A nanobody against an arginine-rich face of an Arm DNA-binding domain

An arginine on one of the target's strands sits at the heart of this site, met by side chains from all three binding loops of a nanobody. The target is an Arm DNA-binding domain-containing protein from Pseudomonadota. All structures here are computed, and every verdict on binding is a prediction from a modeled interface rather than a measurement.

The target sequence: MSLTDTALKALKPKDASYIVSDDRGLYIEVLPSGSIVWRYRYRLDGKREKLTLGKYPALTLKNARLKRDEAAHLVALGQSPAQKKQQEKVAGAEDATVADVQTRGDTWYE

The starting nanobody: QVQLQESGGGLVQAGGSLRLSCAASGRTDSIDSMGWFRQAPGKEREFVATIWLSDGYPYYTDSVKGRFTISRDNAKNTVYLQMNSLKPDDTAVYYCAAERYYPDDDGSEDGYDYWGQGTQVTVSS

Here is the predicted structure of the unmutated complex.
């Protein structure tokens, strides 16, 4: 069953994290903290992979679906969106000073 | 834990059809996907098809695309594999398998957590 903006606004945290699916591998995970994280799960070469897209509400339902579709296109070409994200983070870190890298505390989600 | 029980295997002539079922029981609330693998004599076990239980999106190995259809019935904790246009090369023991959801980091996750005992499918020419 696909998500709606109304359903997203009504979400409440629980004692443990839980997921609510949209469609075609897109879902949210609601953390006990109240954080709502967009994720995309897919298969590539028979193996399950998972990609964090960002956080609700900064990343809206519409934009999460667009990011899911962009990632799904890479998968259709046989490319890993998760690996591409990691490679782009590494390429960005090569331009940073050691002090900048040590102090930023970069994350894979927004 | 989770127990998986396959049914529906048997002997069928080439061009025929079979429908496999896999019922899950036990602590099924954390299962992310269910699917099918197969192993022919003298070969390694290979992926056939899988489905996300939550949204029903399927995946297939290339050799079965267009002939096999995976589906789910969440009310029964059961997945089905409809196998049409069967070929002798489809002869194998078919295993149901399930993956748990882990709220872990991005990237690839290894392995299926639960396996059935297998059901024989034999396709005669």
């Amino acid at each position: 069953m696909s998500l709606t903006d109304t359903a997203l606004k009504a979400l409440k945290p629980k004692d443990a994290s839980y997921i609510v699916s949209d469609d075609r591998g897109l879902y949210i995970e609601v953390l006990p903290s109240g954080s709502i994280v967009w994720r995309y799960r897919y298969r590539l070469d028979g193996k399950r992979e998972k990609l964090t897209l960002g956080k609700y509400p900064a990343l809206t339902l519409k934009n999460a679906r667009l990011k899911r579709d962009e990632a799904a296109h890479l998968v259709a070409l046989g490319q890993s969106p998760a690996q591409k994200k990691q490679q782009e983070k590494v390429a960005g870190a090569e331009d940073a000073t050691v002090a900048d890298v040590q102090t930023r505390g970069d994350t894979w989600y927004e | 834990q989770v127990q998986l029980q396959e049914s529906g295997g048997g002997l069928v002539q080439a061009g025929g059809s079979l429908r496999l079922s896999c019922a899950a029981s036990g602590r099924t609330d954390s299962i992310d996907s269910m699917g099918w693998f197969r192993q022919a004599p003298g070969k390694e076990r290979e992926f056939v098809a899988t489905i996300w239980l939550s949204d029903g999106y399927p995946y297939y190995t290339d050799s079965v695309k267009g002939r096999f259809t995976i589906s789910r019935d969440n009310a029964k904790n059961t997945v089905y594999l409809q196998m049409n246009s069967l070929k002798p090369d489809d002869t194998a023991v078919y295993y149901c398998a399930a993956e748990r959801y882990y709220p872990d980091d991005d990237g690839s996750e290894d392995g299926y957590d639960y396996w059935g005992q297998g059901t024989q499918v034999t396709v005669s020419s």

Numbering runs sequentially along each chain, not by an antibody scheme. That central arginine is the target's R43, and its neighbors R41, R48 and K50 add more positive charge. Every mutation is in the binder and is made on the current lead, the best design so far, which at first is the starting nanobody.

What's the likely effect of P103L? Likely a large loss in binding. The binder's P103, in CDR3, only grazes the target's S17, E29 and K50, yet with leucine the model finds no reliable way to dock. Proline restricts the backbone, so its job may be to shape the loop.

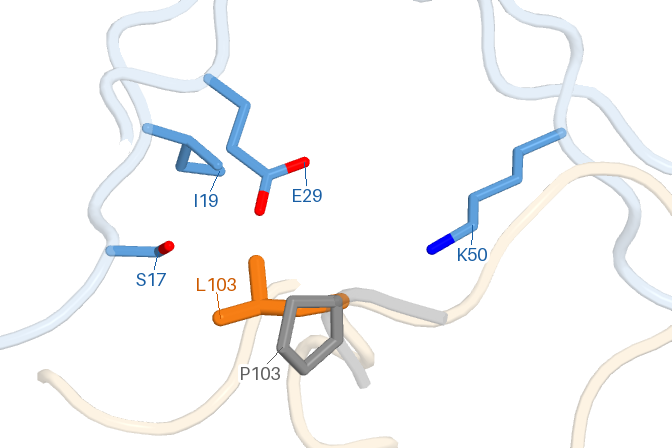
P103L beside target S17, I19, E29 and K50, with the old side chain gray, the new one orange and the target's residues blue. Only one of the repeated predictions is pictured each time, with dashes for its possible hydrogen bonds; the text counts only contacts that most of the models share.

Is T50S/Y102H an upgrade over the current lead? Yes, it is predicted to bind better. In CDR2, T50 only rests against the target's R43, whereas the smaller serine also hydrogen bonds to it. The binder's framework residue F47 now reaches that arginine too, although W52 loses touch with it. In CDR3, histidine keeps the backbone hydrogen bond that Y102 makes to the target's K50. The new bond to R43 may explain the gain, but this round cannot divide the credit. Both mutations go forward.

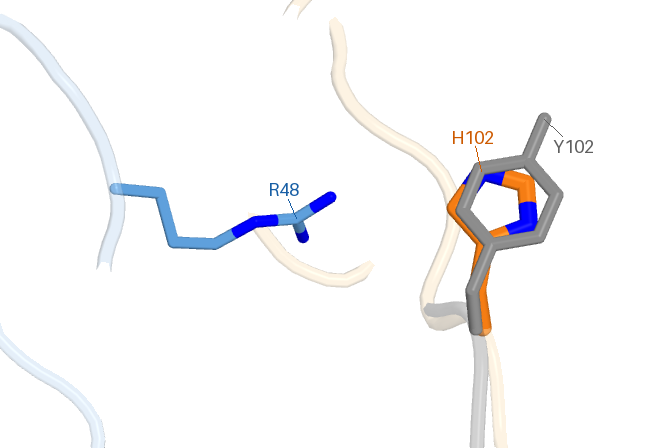
Y102H, shown with the target's R48.

Is S50T likely to hurt the interaction with the target? Yes, and badly. Serine's hydrogen bond to the target's R43 gives way to a complex that the model cannot place with confidence. This suggests that serine matters alongside H102. Threonine does dock in the starting design, however, so its extra methyl group cannot simply be too big to fit.

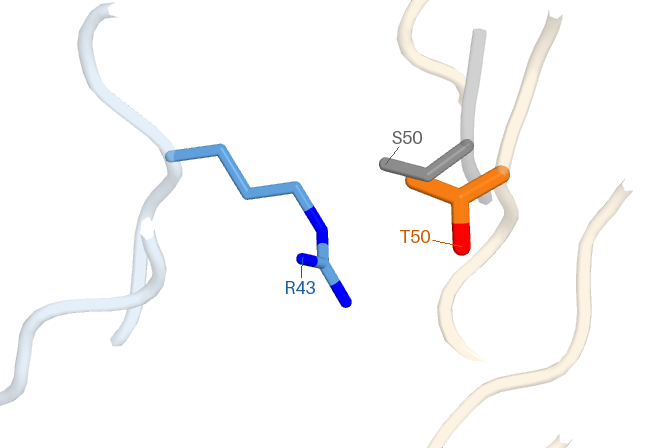
S50T next to the target's R43.

Imagine a binder that differs from the current lead only by D106G/S108R. How would its affinity compare? It is predicted to be much lower. In CDR3, D106 lies against the target's L51 and T52, hydrogen bonds to T52 and forms a salt bridge with K85, while S108 just brushes R48. The variant has no dependable pose. Glycine may loosen the loop and arginine may be repelled by this basic surface, but their effects are not separated.

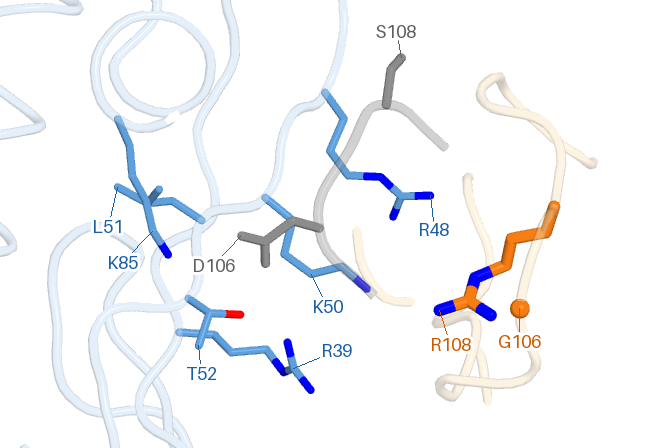
D106G/S108R laid onto the earlier pose, near target R48, K50, L51, T52 and K85.

Does D32N/S50D compromise binding relative to the current lead? Yes, severely, according to the prediction. The binder's D32, in CDR1, forms salt bridges with the target's R41 and R48, which neutral asparagine cannot do. Aspartate at 50 might seem a natural partner for the target's R43, but it replaces a serine already bonded there and lies near the binder's own acidic E99. No convincing complex emerges, and either change could be responsible.

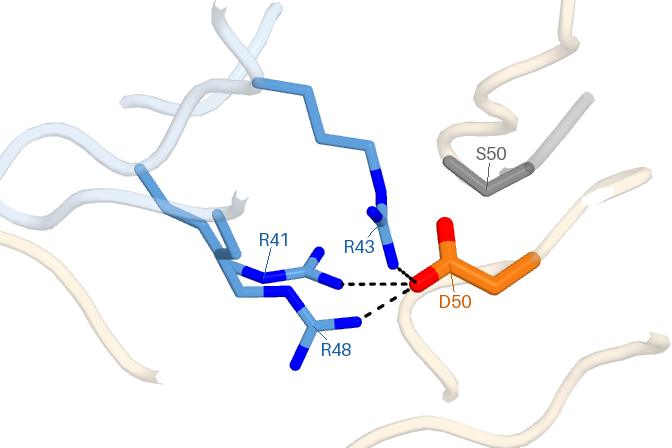
S50D with the target's R41, R43 and R48.

Does D106E/E109R retain, exceed or fall short of the current lead's binding? It is predicted to exceed it. Glutamate at 106 keeps the salt bridge to the target's K85 and the bond to the T52 backbone, while giving up aspartate's packing. At 109, a glutamate that hardly meets the target's R48 becomes an arginine that lies against it and pairs with it backbone to backbone.

Two positive charges side by side look unfavorable, but arginines can stack, especially with an acid nearby. Here the binder's D105 gains a salt bridge to the target's R48 as D32 loses its own. D105 also bonds through its backbone to the target's K50, and the binder's D110 settles against K47. The gain may come from this wider rearrangement of CDR3, and both mutations are kept.

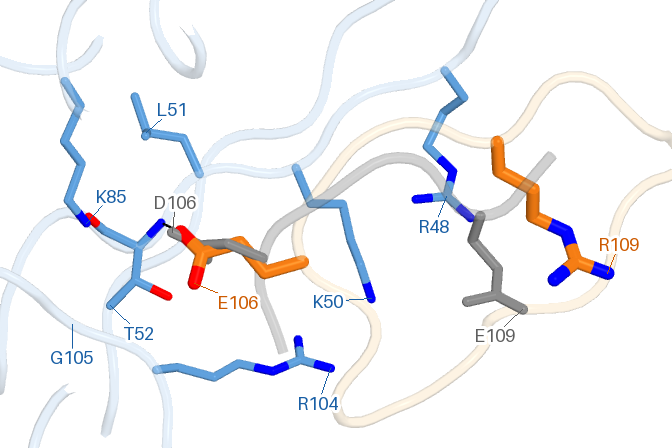
D106E/E109R among target R48, K50, L51, T52 and K85.

What's the likely effect of S50T/Y59R? Likely a steep drop in binding, with no trustworthy pose. In the current lead, S50 bonds to the target's R43, and Y59, also in CDR2, lies against Y42 and R43. Arginine at 59 would bring like charges together, but S50T is already damaging alone in an earlier lead, so Y59R cannot be singled out.

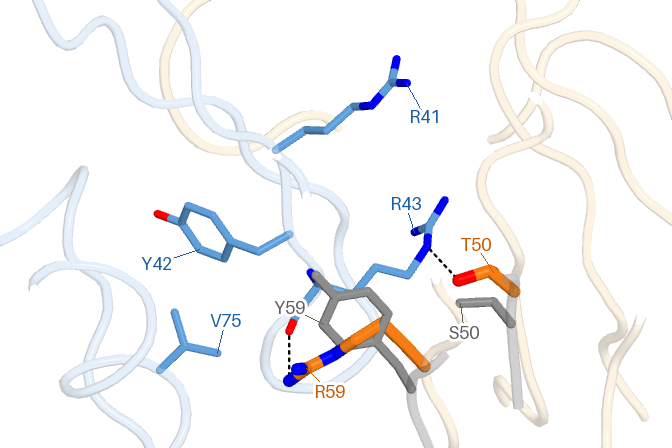
S50T/Y59R near target R41, Y42 and R43.

Is Y101F an upgrade over the current lead? No, it is a large predicted downgrade. In CDR3, Y101 packs against the target's I19, Y27 and E29 and hydrogen bonds to the last two. Phenylalanine still touches I19 and Y27 but makes neither bond, and the binder's D105 loses its backbone bond to the target's K50. Since only a hydroxyl is removed, that group appears to be an important anchor.

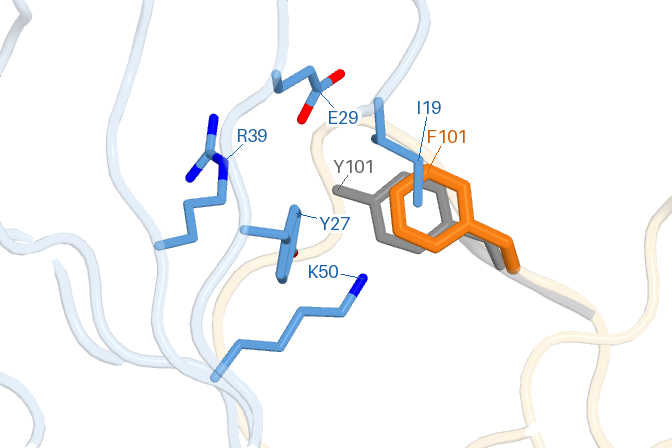
Y101F with target I19, Y27, E29, R39 and K50.

Would E99D be expected to hurt the interaction? Yes, considerably. The binder's E99, in CDR3, forms salt bridges with both R43 and R48 of the target. Aspartate, one carbon shorter, reaches only R48. That arginine regains the binder's D32 but loses D105 and R109. The charge is unchanged, so reach seems to be what counts.

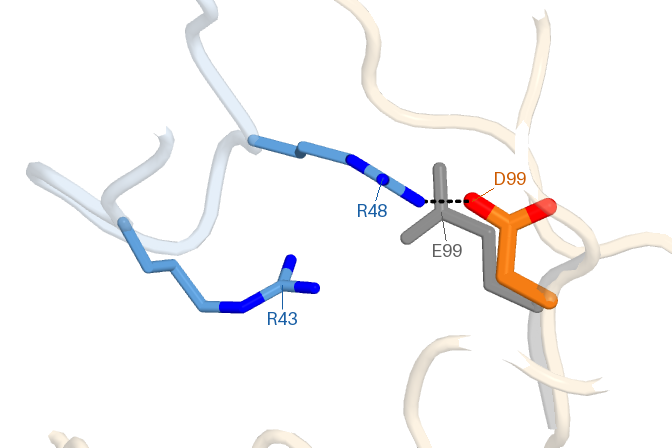
E99D beside the target's R43 and R48.

Picture the current lead with only Y59I/D104W changed. How would its affinity compare? The prediction is far lower affinity, with no settled binding mode. Isoleucine replaces the flat ring that lies against the target's Y42 and R43. D104 has no steady contact with the target, but a bulky tryptophan there could disturb CDR3. Either change might account for the loss.

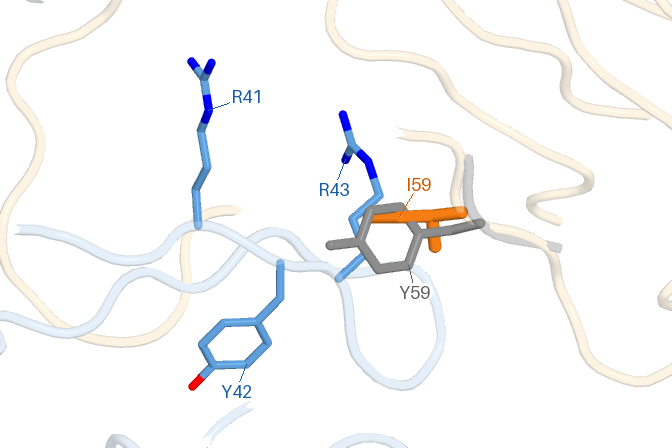
Y59I with target R41, Y42 and R43.

Does D32L/E99R compromise binding? Yes, it is predicted to do so heavily, and the model cannot dock it reliably. The binder's D32 pairs with the target's R41, and E99 with R43 and R48. Making one acid hydrophobic and the other positive removes these salt bridges and probably adds repulsion.

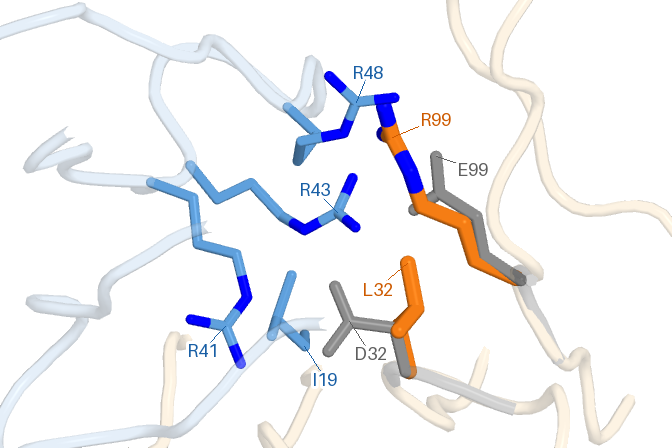
D32L/E99R laid onto the earlier pose, beside target R41, R43 and R48.

Does the E106H variant retain, exceed or fall short of the current lead? Its predicted binding exceeds the lead's. Glutamate bonds to the target's T52 backbone and pairs with K85, whereas histidine does neither and only skims R39 and K50. The contacts do not explain the gain, though they do suggest that the K85 salt bridge is dispensable. H106 is carried forward.

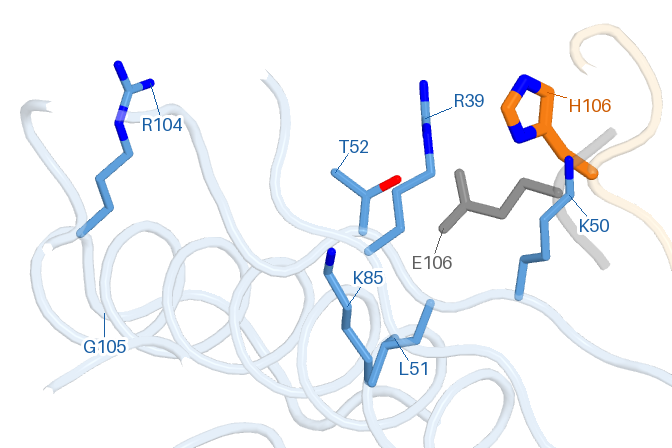
E106H near target R39, K50, T52 and K85.

What's the likely effect of W52R/S108Y? Likely a major loss in binding. The binder's W52, in CDR2, spreads across the target's R41, Y42, R43 and R48, and its broad, electron-rich ring suits arginine neighbors. S108 sits at the fringe of the target's K47, R48 and E49. The variant finds no credible pose. A positive charge in place of the tryptophan is the obvious suspect, but the larger side chain at 108 may contribute.

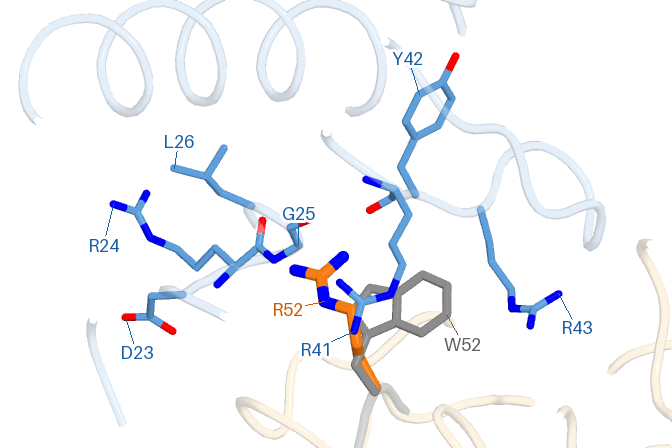
W52R laid onto the earlier pose, with target R24, R41, Y42 and R43.

Is H106D/R109Y an upgrade? No, the model makes it a sharp downgrade. Aspartate recovers the contacts with the target's L51, T52 and K85 that histidine lacks. Tyrosine keeps the backbone pairing with the target's R48 but not arginine's packing against it. The pose shifts, R48 trades the binder's D105 for D32, and the binder's Y112 stops packing on the target's R43. The recovered contacts at the edge apparently do not make up for changes at the center.

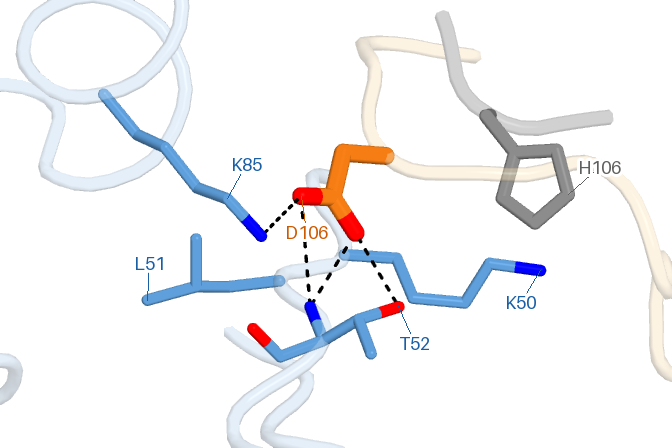
H106D with target K50, L51, T52 and K85, the old binder laid onto the new pose.

Is E99M/Y101H likely to hurt the interaction? Yes, greatly, and the docking becomes uncertain. Methionine has length but no charge for the target's R43 and R48. Histidine is shorter than tyrosine and may not reach the target's Y27 and E29. Both positions have already proved sensitive to milder changes.

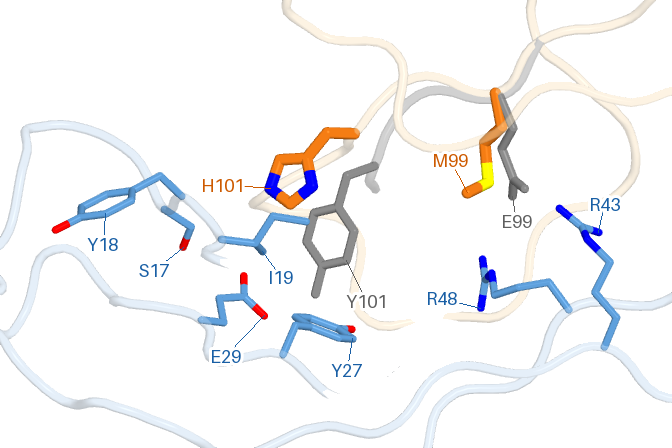
E99M/Y101H laid onto the earlier pose, near target I19, Y27, E29, R43 and R48.

Suppose the only change is Y101L. How would affinity compare with the current lead's? It is expected to be much lower. Leucine keeps only the packing on the target's I19, losing Y27 and E29. Elsewhere, the binder's S54, D55 and H102 lose hydrogen bonds to the target's S21, G25 and K50, respectively. Tyrosine may therefore help seat the whole nanobody.

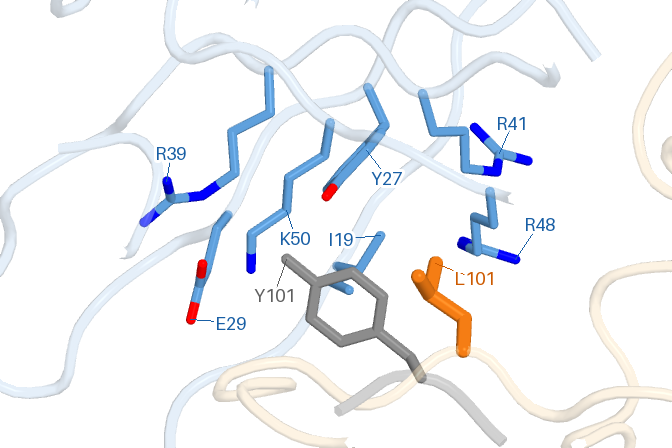
Y101L with target I19, Y27, E29 and K50.

Does Y59E/D110N compromise binding? Yes, by a wide predicted margin. Glutamate at 59 still touches the target's R43, but forms no salt bridge and loses Y42. Asparagine at 110, in CDR3, mostly withdraws from the target's K47, and the binder's D105 and R109 lose their side-chain contacts with R48. The blame cannot be divided, but an acid placed near an arginine does not necessarily pair with it.

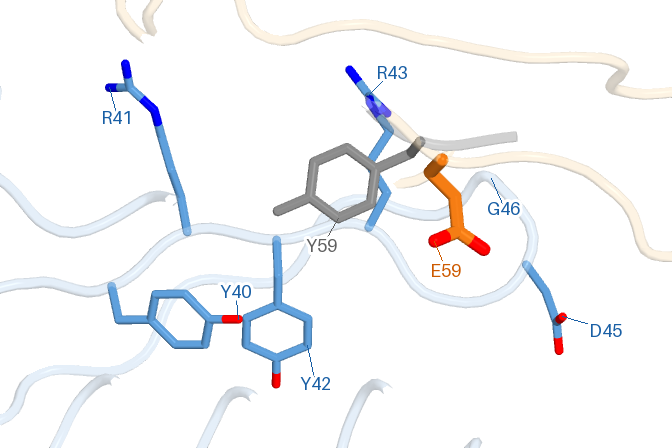
Y59E beside target R41, Y42 and R43.

Does Y59F retain, exceed or fall short of the current lead's binding? It is predicted to fall short, though less drastically than the other losing variants. Phenylalanine packs against the target's Y42 and R43 just as tyrosine does. The ring seems to do much of the work, and the contacts do not show why the hydroxyl helps.

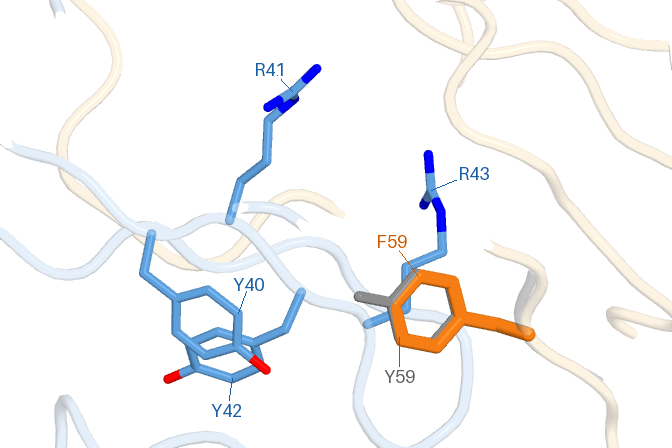
Y59F against target Y40, R41, Y42 and R43.

What's the likely effect of Y101N? Likely a large loss in binding. Asparagine abandons the target's I19, Y27 and E29 and hydrogen bonds to R48 instead. The binder's D104 ends up near the like-charged target E29, and D105 and R109 loosen their hold on R48. Polarity without tyrosine's ring and length appears insufficient.

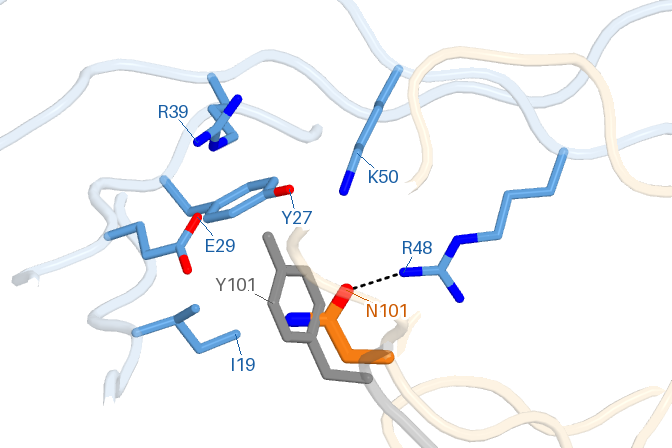
Y101N among target I19, Y27, E29 and R48.

The best design overall is the lead from round 12, which differs from the start by T50S/Y102H/D106H/E109R. It has a confidently modeled interface and is predicted to bind far better than the starting nanobody.

Its sequence: QVQLQESGGGLVQAGGSLRLSCAASGRTDSIDSMGWFRQAPGKEREFVASIWLSDGYPYYTDSVKGRFTISRDNAKNTVYLQMNSLKPDDTAVYYCAAERYHPDDHGSRDGYDYWGQGTQVTVSS

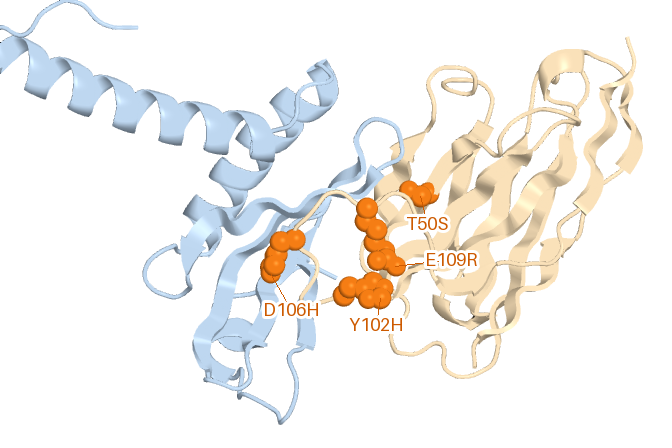
The final complex, with the target pale blue, the binder pale orange and the side chains that differ from the start as orange spheres.

The predictions favor a binder that surrounds the target's arginines with well-placed acids, hydroxyls and aromatic rings. The clearest preferences are tyrosine at binder position 101, to pack on the target's I19 and bond to Y27 and E29, and glutamate at 99, long enough to span R43 and R48. Serine at 50 and tyrosine at 59 suit the target's R43, and proline at 103 probably holds CDR3 in shape. The binder's D32 and W52 also look worth keeping against the target's R41, although both are changed only in pairs.

At the edge, the models prefer histidine to glutamate at 106 despite its sparse contacts, and they accept arginine at 109 against the target's R48 with the binder's D105 alongside. They argue against shortening or removing the central acids, replacing the tyrosines even with phenylalanine, putting positive charge in place of the central rings, or pursuing the target's K85 at the expense of the contacts around R43 and R48.